Designing a minibinder against small ribosomal subunit protein uS5

The target was bacterial small ribosomal subunit protein uS5: MITKNSKNLKTEKELKKDKTEEGYVEIEQEQELENAITVTVNRVSKVVKGGKRLSFNALVVVGNGNGSVGAALGKANEVQDAITKATSAARKSMINFPIHNGTIPHEIEGKFGSGHVWMKPAVEGTGLISGGGMRAVLEAAGIRNILTKNLGSRNPFNSVYATLEALKKLKNKDEVMDMRK

The starting minibinder was: NFLDKLSESKRKMFRFLLEQSLEQVDDDDEELFEDIQDRLEMLKDDPDVEEMKEYVGKMKSREDVFDAVEELQ

Modelled complex:
Amino acid sequence: MITKNSKNLKTEKELKKDKTEEGYVEIEQEQELENAITVTVNRVSKVVKGGKRLSFNALVVVGNGNGSVGAALGKANEVQDAITKATSAARKSMINFPIHNGTIPHEIEGKFGSGHVWMKPAVEGTGLISGGGMRAVLEAAGIRNILTKNLGSRNPFNSVYATLEALKKLKNKDEVMDMRK
Amino acid sequence: NFLDKLSESKRKMFRFLLEQSLEQVDDDDEELFEDIQDRLEMLKDDPDVEEMKEYVGKMKSREDVFDAVEELQ
């Protein structure tokens, strides 16, 4: 499903159509906005028969600004193609988590590879206290107030996915009570 | 078995990289293995990555990649 940026998370397709008359867009009403953030692009050269070959790896985070977020790596011979592949793959791997008043419901940690992140709810006005790949995930997910700490690898791939692992484990009050029973 | 010795977080990472390569490389098994190696090289700051690259280097076909994904679950 393709969505356009808008002020209303559920009903902003008409603004996108007005701004993108050069293309046909079939977007149902009340589509949530999707936002894509390119976290990093790495150039890779390989020695092949006849010289060097250049390729690019792109890490992209996509989110709807309302508790849904995903990320993926893409590889291609050109930067834009790598980003396009990564964006498409990220949309296929989106997760959902509870978001309350612009923050998360409880403290949590996440691990992925050598990545290890910690995050804690924060009151309105605190801001998004996070950096690097963690910030990209939290921003795309629509979190406005949070405290975070990177406890492991600073490699953006590991930190992005460690953040996603933490978000997957978030529970609201009803879910926590069910788990304890 | 090397895969059994990986932490849960590293098993998830390795499985994820294999799955992404399988999704993005359709044809040539050699291209598939090269894509997996490229993804692992991006993460070489992880001490287990060199062993992961060696493990992939022993693979002979796309079926070996599917088998590894299943074992890493």

All structures and rankings here were computed predictions of the interface, and none was tested by experiment.

Step 1. Asp38Glu, in the binder's second helix, ranked about level with the starting design. The aspartate had formed salt bridges with target Lys46 and Lys75. The longer glutamate kept the bridge to Lys75, while binder Glu34 took over the one to Lys46. Both lysines still had an acidic partner, which may explain why so little changed. The starting design remained the parent sequence, the best so far and the basis for the next substitution.

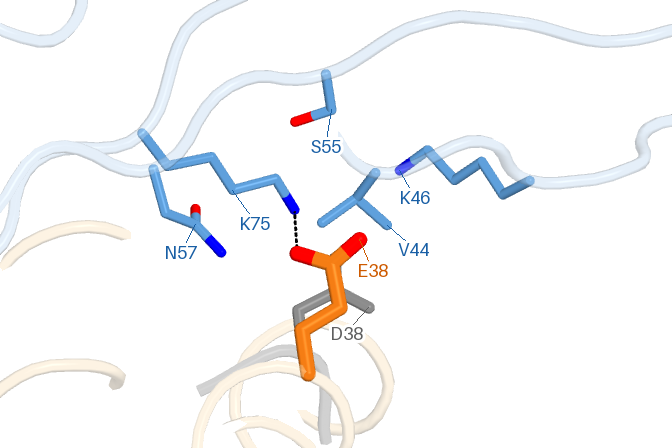
Asp38Glu is shown with the old side chain in gray, the new one in orange, and target Val44, Lys46, Ser55, Asn57 and Lys75 in blue. These views use one predicted model apiece and draw its polar contacts as dashes; a bond that most other predictions lack is treated as absent in the text.

Step 2. Lys12Glu, in the first helix, ranked lower than the parent sequence. The lysine had rested against target Phe112 and formed a salt bridge with target Glu165, whereas the glutamate made no lasting contact with the target. Reversing the charge probably turned attraction to Glu165 into repulsion, and the binder kept Lys12.

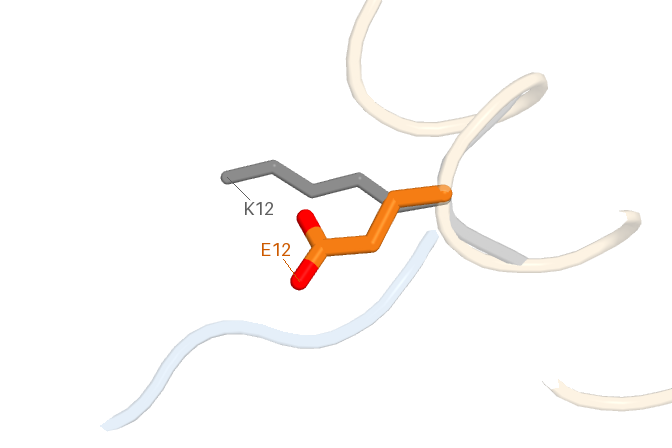
Lys12Glu is shown with the old binder overlaid on the new pose and no target residue near enough to draw.

Step 3. Arg39Phe, in the second helix, ranked higher. The arginine had only grazed target Leu73, but the phenylalanine ring settled against it. A nonpolar side chain plausibly suited this leucine better than a charged one, and the gain came even though binder Asp45 lost its hydrogen bond to target Ser153. Phe39 entered the parent sequence.

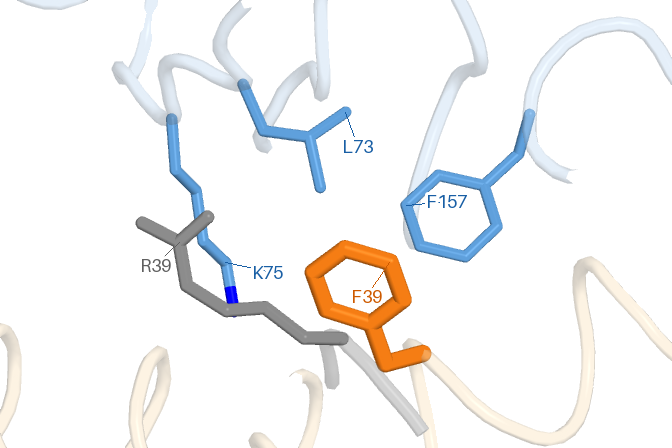
Arg39Phe is shown beside target Leu73, Lys75 and Phe157.

Step 4. With Leu43Phe, one turn further along that helix, the design ranked lower. The leucine had lain against target Phe157, and the phenylalanine reached both Phe157 and Asn158. Some contacts appeared elsewhere, including one between binder Phe16 and target Leu73, but binder Phe16 and Leu17 both lost hold of Phe157. The larger ring seemed to crowd its neighbors away from that residue, and the substitution was dropped.

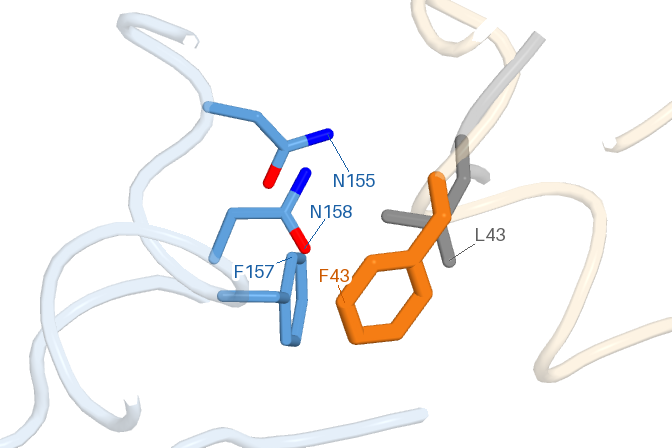
Leu43Phe is shown with target Asn155, Phe157 and Asn158.

Step 5. Met42Gly, also in the second helix, ranked below the parent sequence. The methionine side chain had touched target Asn42 and Phe157, and glycine preserved only the backbone hydrogen bond to target Asn155. A new contact between binder Gln20 and target Leu73 did not make up the difference. Lost packing was a likely cause, as was glycine's tendency to destabilize helices, and the methionine stayed.

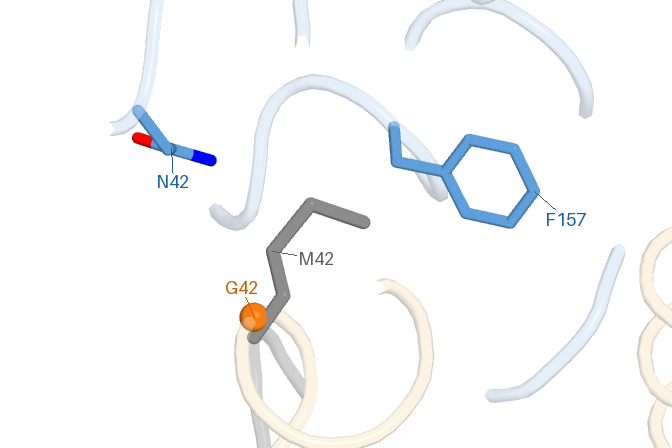
Met42Gly is shown near target Asn42 and Phe157.

Step 6. Leu43Trp ranked lower. The tryptophan kept the leucine's contact with target Phe157, reached target Leu73 and hydrogen-bonded to target Asn158. As in step 4, however, binder Phe16 and Leu17 came away from Phe157. Both aromatic substitutions suggested that a bulky residue here gained its own contacts at the expense of the first helix. Leu43 remained in the parent sequence.

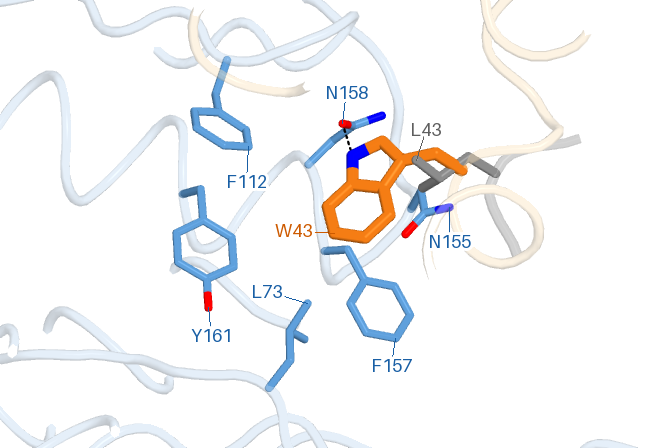
Leu43Trp is shown among target Leu73, Phe112, Asn155, Phe157, Asn158 and Tyr161.

Step 7. Lys12Asn and Met13Phe in the first helix, together with Glu31Asn in the second, ranked far lower, and the binder shifted on the target. Binder Asn12 kept neither the lysine's contact with target Phe112 nor its salt bridge to Glu165. Binder Phe13 met target Phe112 and Tyr161, where the methionine had covered Phe112, Gly113 and Phe157. Position 31, previously without a steady partner, just brushed target Arg53. Binder Ser9 also lost its packing against target Lys111 and Phe112 and its backbone-to-backbone hydrogen bond with Gly113. Step 2 made the missing lysine a suspect, but no single substitution could be blamed, and none was kept.

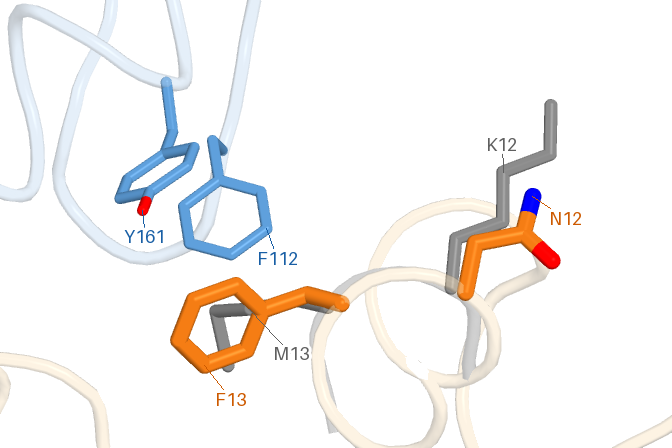
Met13Phe and Lys12Asn are shown with target Phe112 and Tyr161, the old binder overlaid on the new pose.

Step 8. Asp46His, in the loop after the second helix, ranked far lower. The aspartate had hydrogen-bonded to target Ser114. The histidine did so too, while also bonding to that serine's backbone and leaning against it, so the contacts did not explain the drop. Losing the negative charge may have mattered. The parent sequence was unchanged.

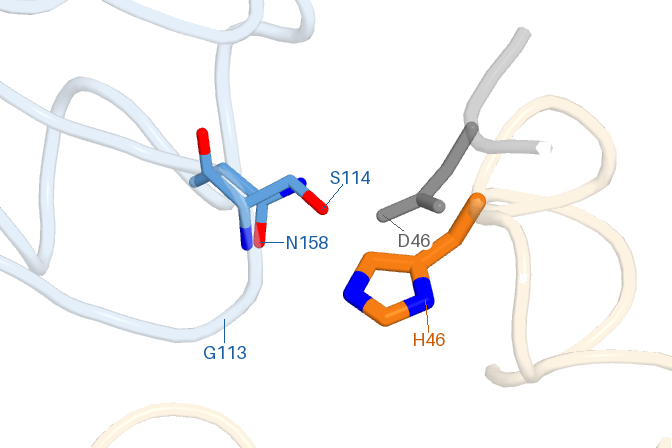
Asp46His is shown with target Gly113, Ser114 and Asn158.

Step 9. Met13Leu ranked lower and was discarded. Both side chains touched target Phe112, Gly113 and Phe157, so the contacts offered no clear reason. Possibly the flexible, unbranched methionine fitted between the aromatic rings more comfortably than leucine did.

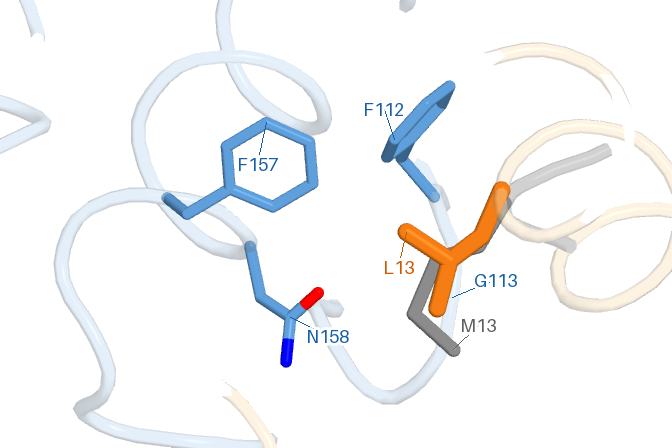
Met13Leu is shown beside target Phe112, Gly113, Phe157 and Asn158.

Step 10. Leu43Lys ranked far below the parent sequence. Whereas the leucine had sat against target Phe157, the lysine variant could not be placed reliably on the target, so its contacts could not be interpreted. Burying a charge beside a nonpolar ring would probably have been costly, and the substitution was not carried forward.

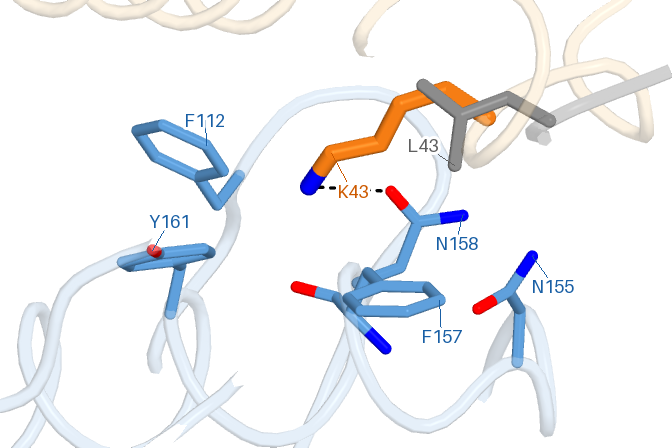
Leu43Lys is shown with target Phe112, Asn155, Phe157, Asn158 and Tyr161.

Step 11. The loop substitution Asp46Glu ranked higher. The aspartate's hydrogen bond to target Ser114 gave way to bonds from the glutamate to target Ser153 and Asn158. An extra methylene group apparently let the side chain reach different polar partners while keeping the charge that histidine had removed. Glu46 joined Phe39 in the parent sequence.

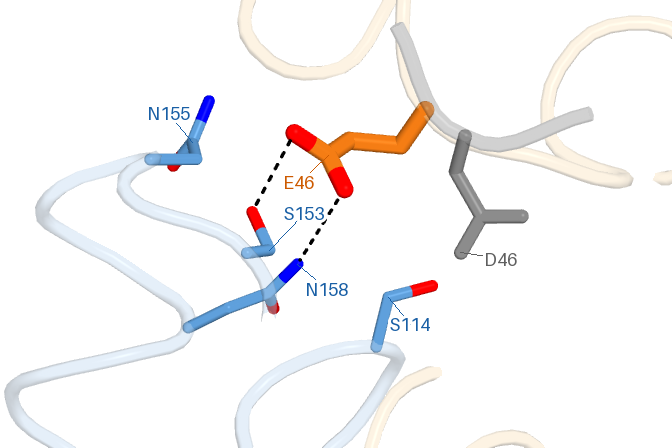
Asp46Glu is shown among target Ser114, Ser153, Asn155 and Asn158.

Step 12. Phe16Val and Glu23Val in the first helix, combined with Leu43Ala, ranked lower. Binder Phe16 had spanned target Phe112, Phe157 and Tyr161, and the smaller valine no longer reached Phe157. Position 23 had no stable target contact before or after. Binder Ala43 still touched Phe157, but binder Met42 lost it, and binder Glu46 lost its bond to target Ser153. Thinner packing around Phe157 may have outweighed new hydrogen bonds from binder Gln20 and Gln24, although the substitutions' effects could not be separated. The set was dropped.

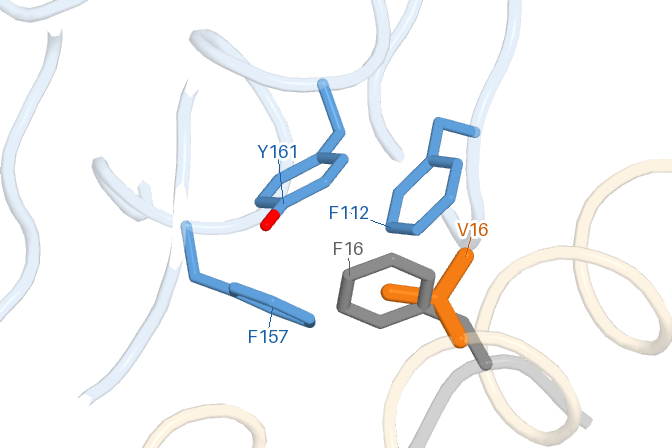
Phe16Val is shown with target Phe112, Phe157 and Tyr161.

Step 13. On its own, Leu43Ala ranked far lower. The alanine still contacted target Phe157, as the leucine had, but binder Met42 again lost that ring. Binder Phe39 spread onto target Gly74 and Lys75, and binder Gln24 bonded to the backbone of target Leu73. In this parent sequence, the leucine seemed to support the packing around Phe157, and it was retained. The fall was larger than in step 12, a hint that the effect of alanine depended on the rest of the binder.

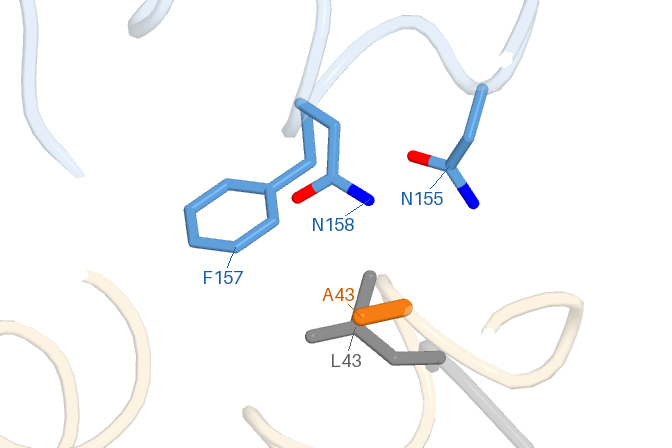
Leu43Ala is shown beside target Asn155, Phe157 and Asn158.

Step 14. Ser9Val, in the first helix, ranked far lower. The serine had rested on target Lys111 and Phe112 and hydrogen-bonded to the backbone of target Gly113 through both its own backbone and its side chain. Valine touched the same residues but made neither bond. Binder Lys12 also lost its contact with target Phe112, binder Asp35 its salt bridge to target Lys75, and binder Met42 its contact with target Phe157. The branched side chain may have disturbed the close approach of the two backbones. The parent sequence kept its serine.

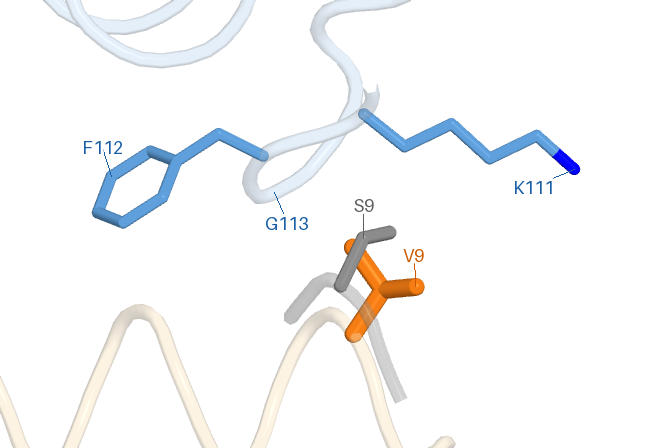
Ser9Val is shown with target Lys111, Phe112 and Gly113.

Step 15. Ser9Pro, Leu43Ala and Glu46Asp together ranked higher. Proline lacked the serine's hydroxyl, but it fitted against target Lys111, Phe112 and Gly113 and, unlike valine, preserved the backbone-to-backbone hydrogen bond with Gly113. Binder Ala43 only skimmed target Asn155, Phe157 and Asn158. Binder Asp46 returned to target Ser114 in place of Ser153 and Asn158, while binder Asp45 picked up Ser153. Binder Lys12 also packed against target Glu165, and binder Gln24 bonded to the backbone of target Leu73. Since Ala43 and Asp46 had each been the poorer choice in single comparisons, proline was a plausible source of the gain, but it was never tested alone. All three substitutions passed into the parent sequence.

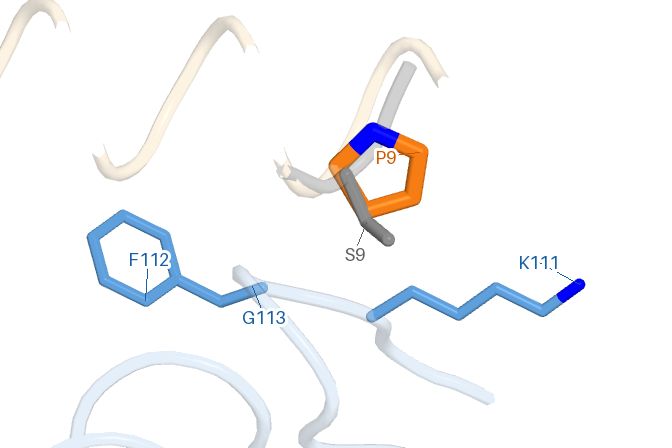
Ser9Pro is shown beside target Lys111, Phe112 and Gly113.

Step 16. With Phe39Leu, the design ranked higher. The phenylalanine had pressed against target Asn57 and Leu73, whereas the leucine touched them only lightly. Binder Gln20 came into contact with Leu73, and the contacts just gained by binder Lys12 and Gln24 disappeared. These changes did not readily explain the improvement. Taken with step 3, the result suggested that nonpolar character mattered more at position 39 than a large contact surface. Leu39 was kept.

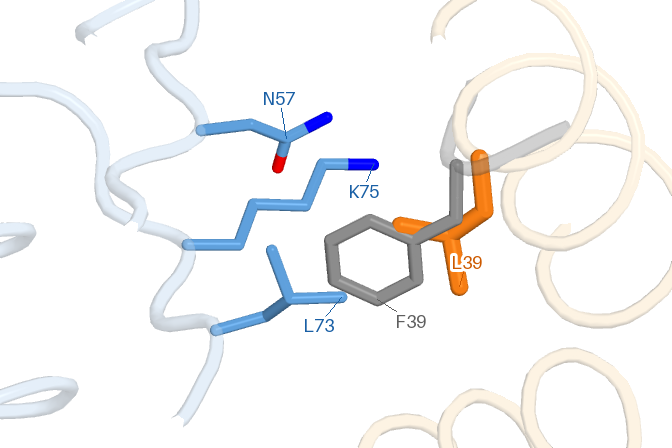
Phe39Leu is shown with target Asn57, Leu73 and Lys75.

The best design overall came from step 16 and ranked far higher than the start. It carried Ser9Pro, Arg39Leu and Leu43Ala, with position 46 back at aspartate, and its interface was predicted with confidence.

Its sequence was: NFLDKLSEPKRKMFRFLLEQSLEQVDDDDEELFEDIQDLLEMAKDDPDVEEMKEYVGKMKSREDVFDAVEELQ

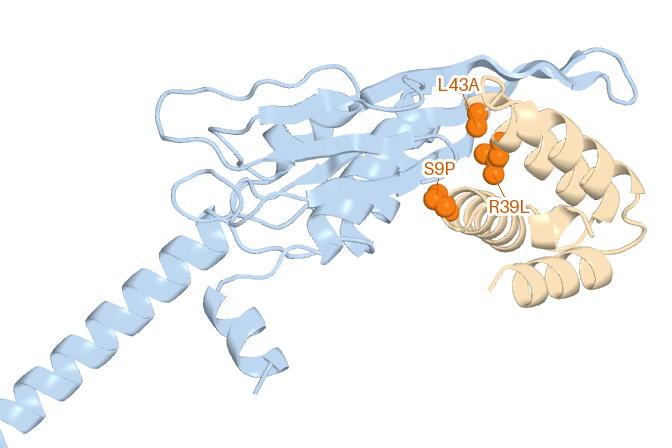
The whole final complex is shown with the target in pale blue, the binder in pale orange, and the side chains that differ from the start as orange spheres.

The predictions favored a binder that covered target Phe112, Phe157 and Tyr161 with nonpolar side chains, supplied by binder Met13, Phe16, Leu17 and Met42. Leucine at position 13 and glycine at position 42 each ranked below methionine. Beside this patch, the predictions favored binder Lys12 paired with target Glu165, and a residue at position 9 that preserved the backbone hydrogen bond to target Gly113, as serine and proline did and valine did not.

Along the binder's second helix and the following loop, the favored design placed acidic residues at positions 35 and 38 opposite target Lys75, a nonpolar residue at 39 near target Leu73, and acidic residues at 45 and 46 among the target's serines and asparagines. Binder position 43 depended on context: leucine outranked every single replacement tried, and alanine was part of a higher-ranking design only alongside Pro9 and Asp46. For predicted binding, the choices to avoid were an aromatic ring or lysine at 43, a reversed charge at 12, histidine at 46, and changes that drew the binder's nonpolar side chains at 16, 17 and 42 away from target Phe157.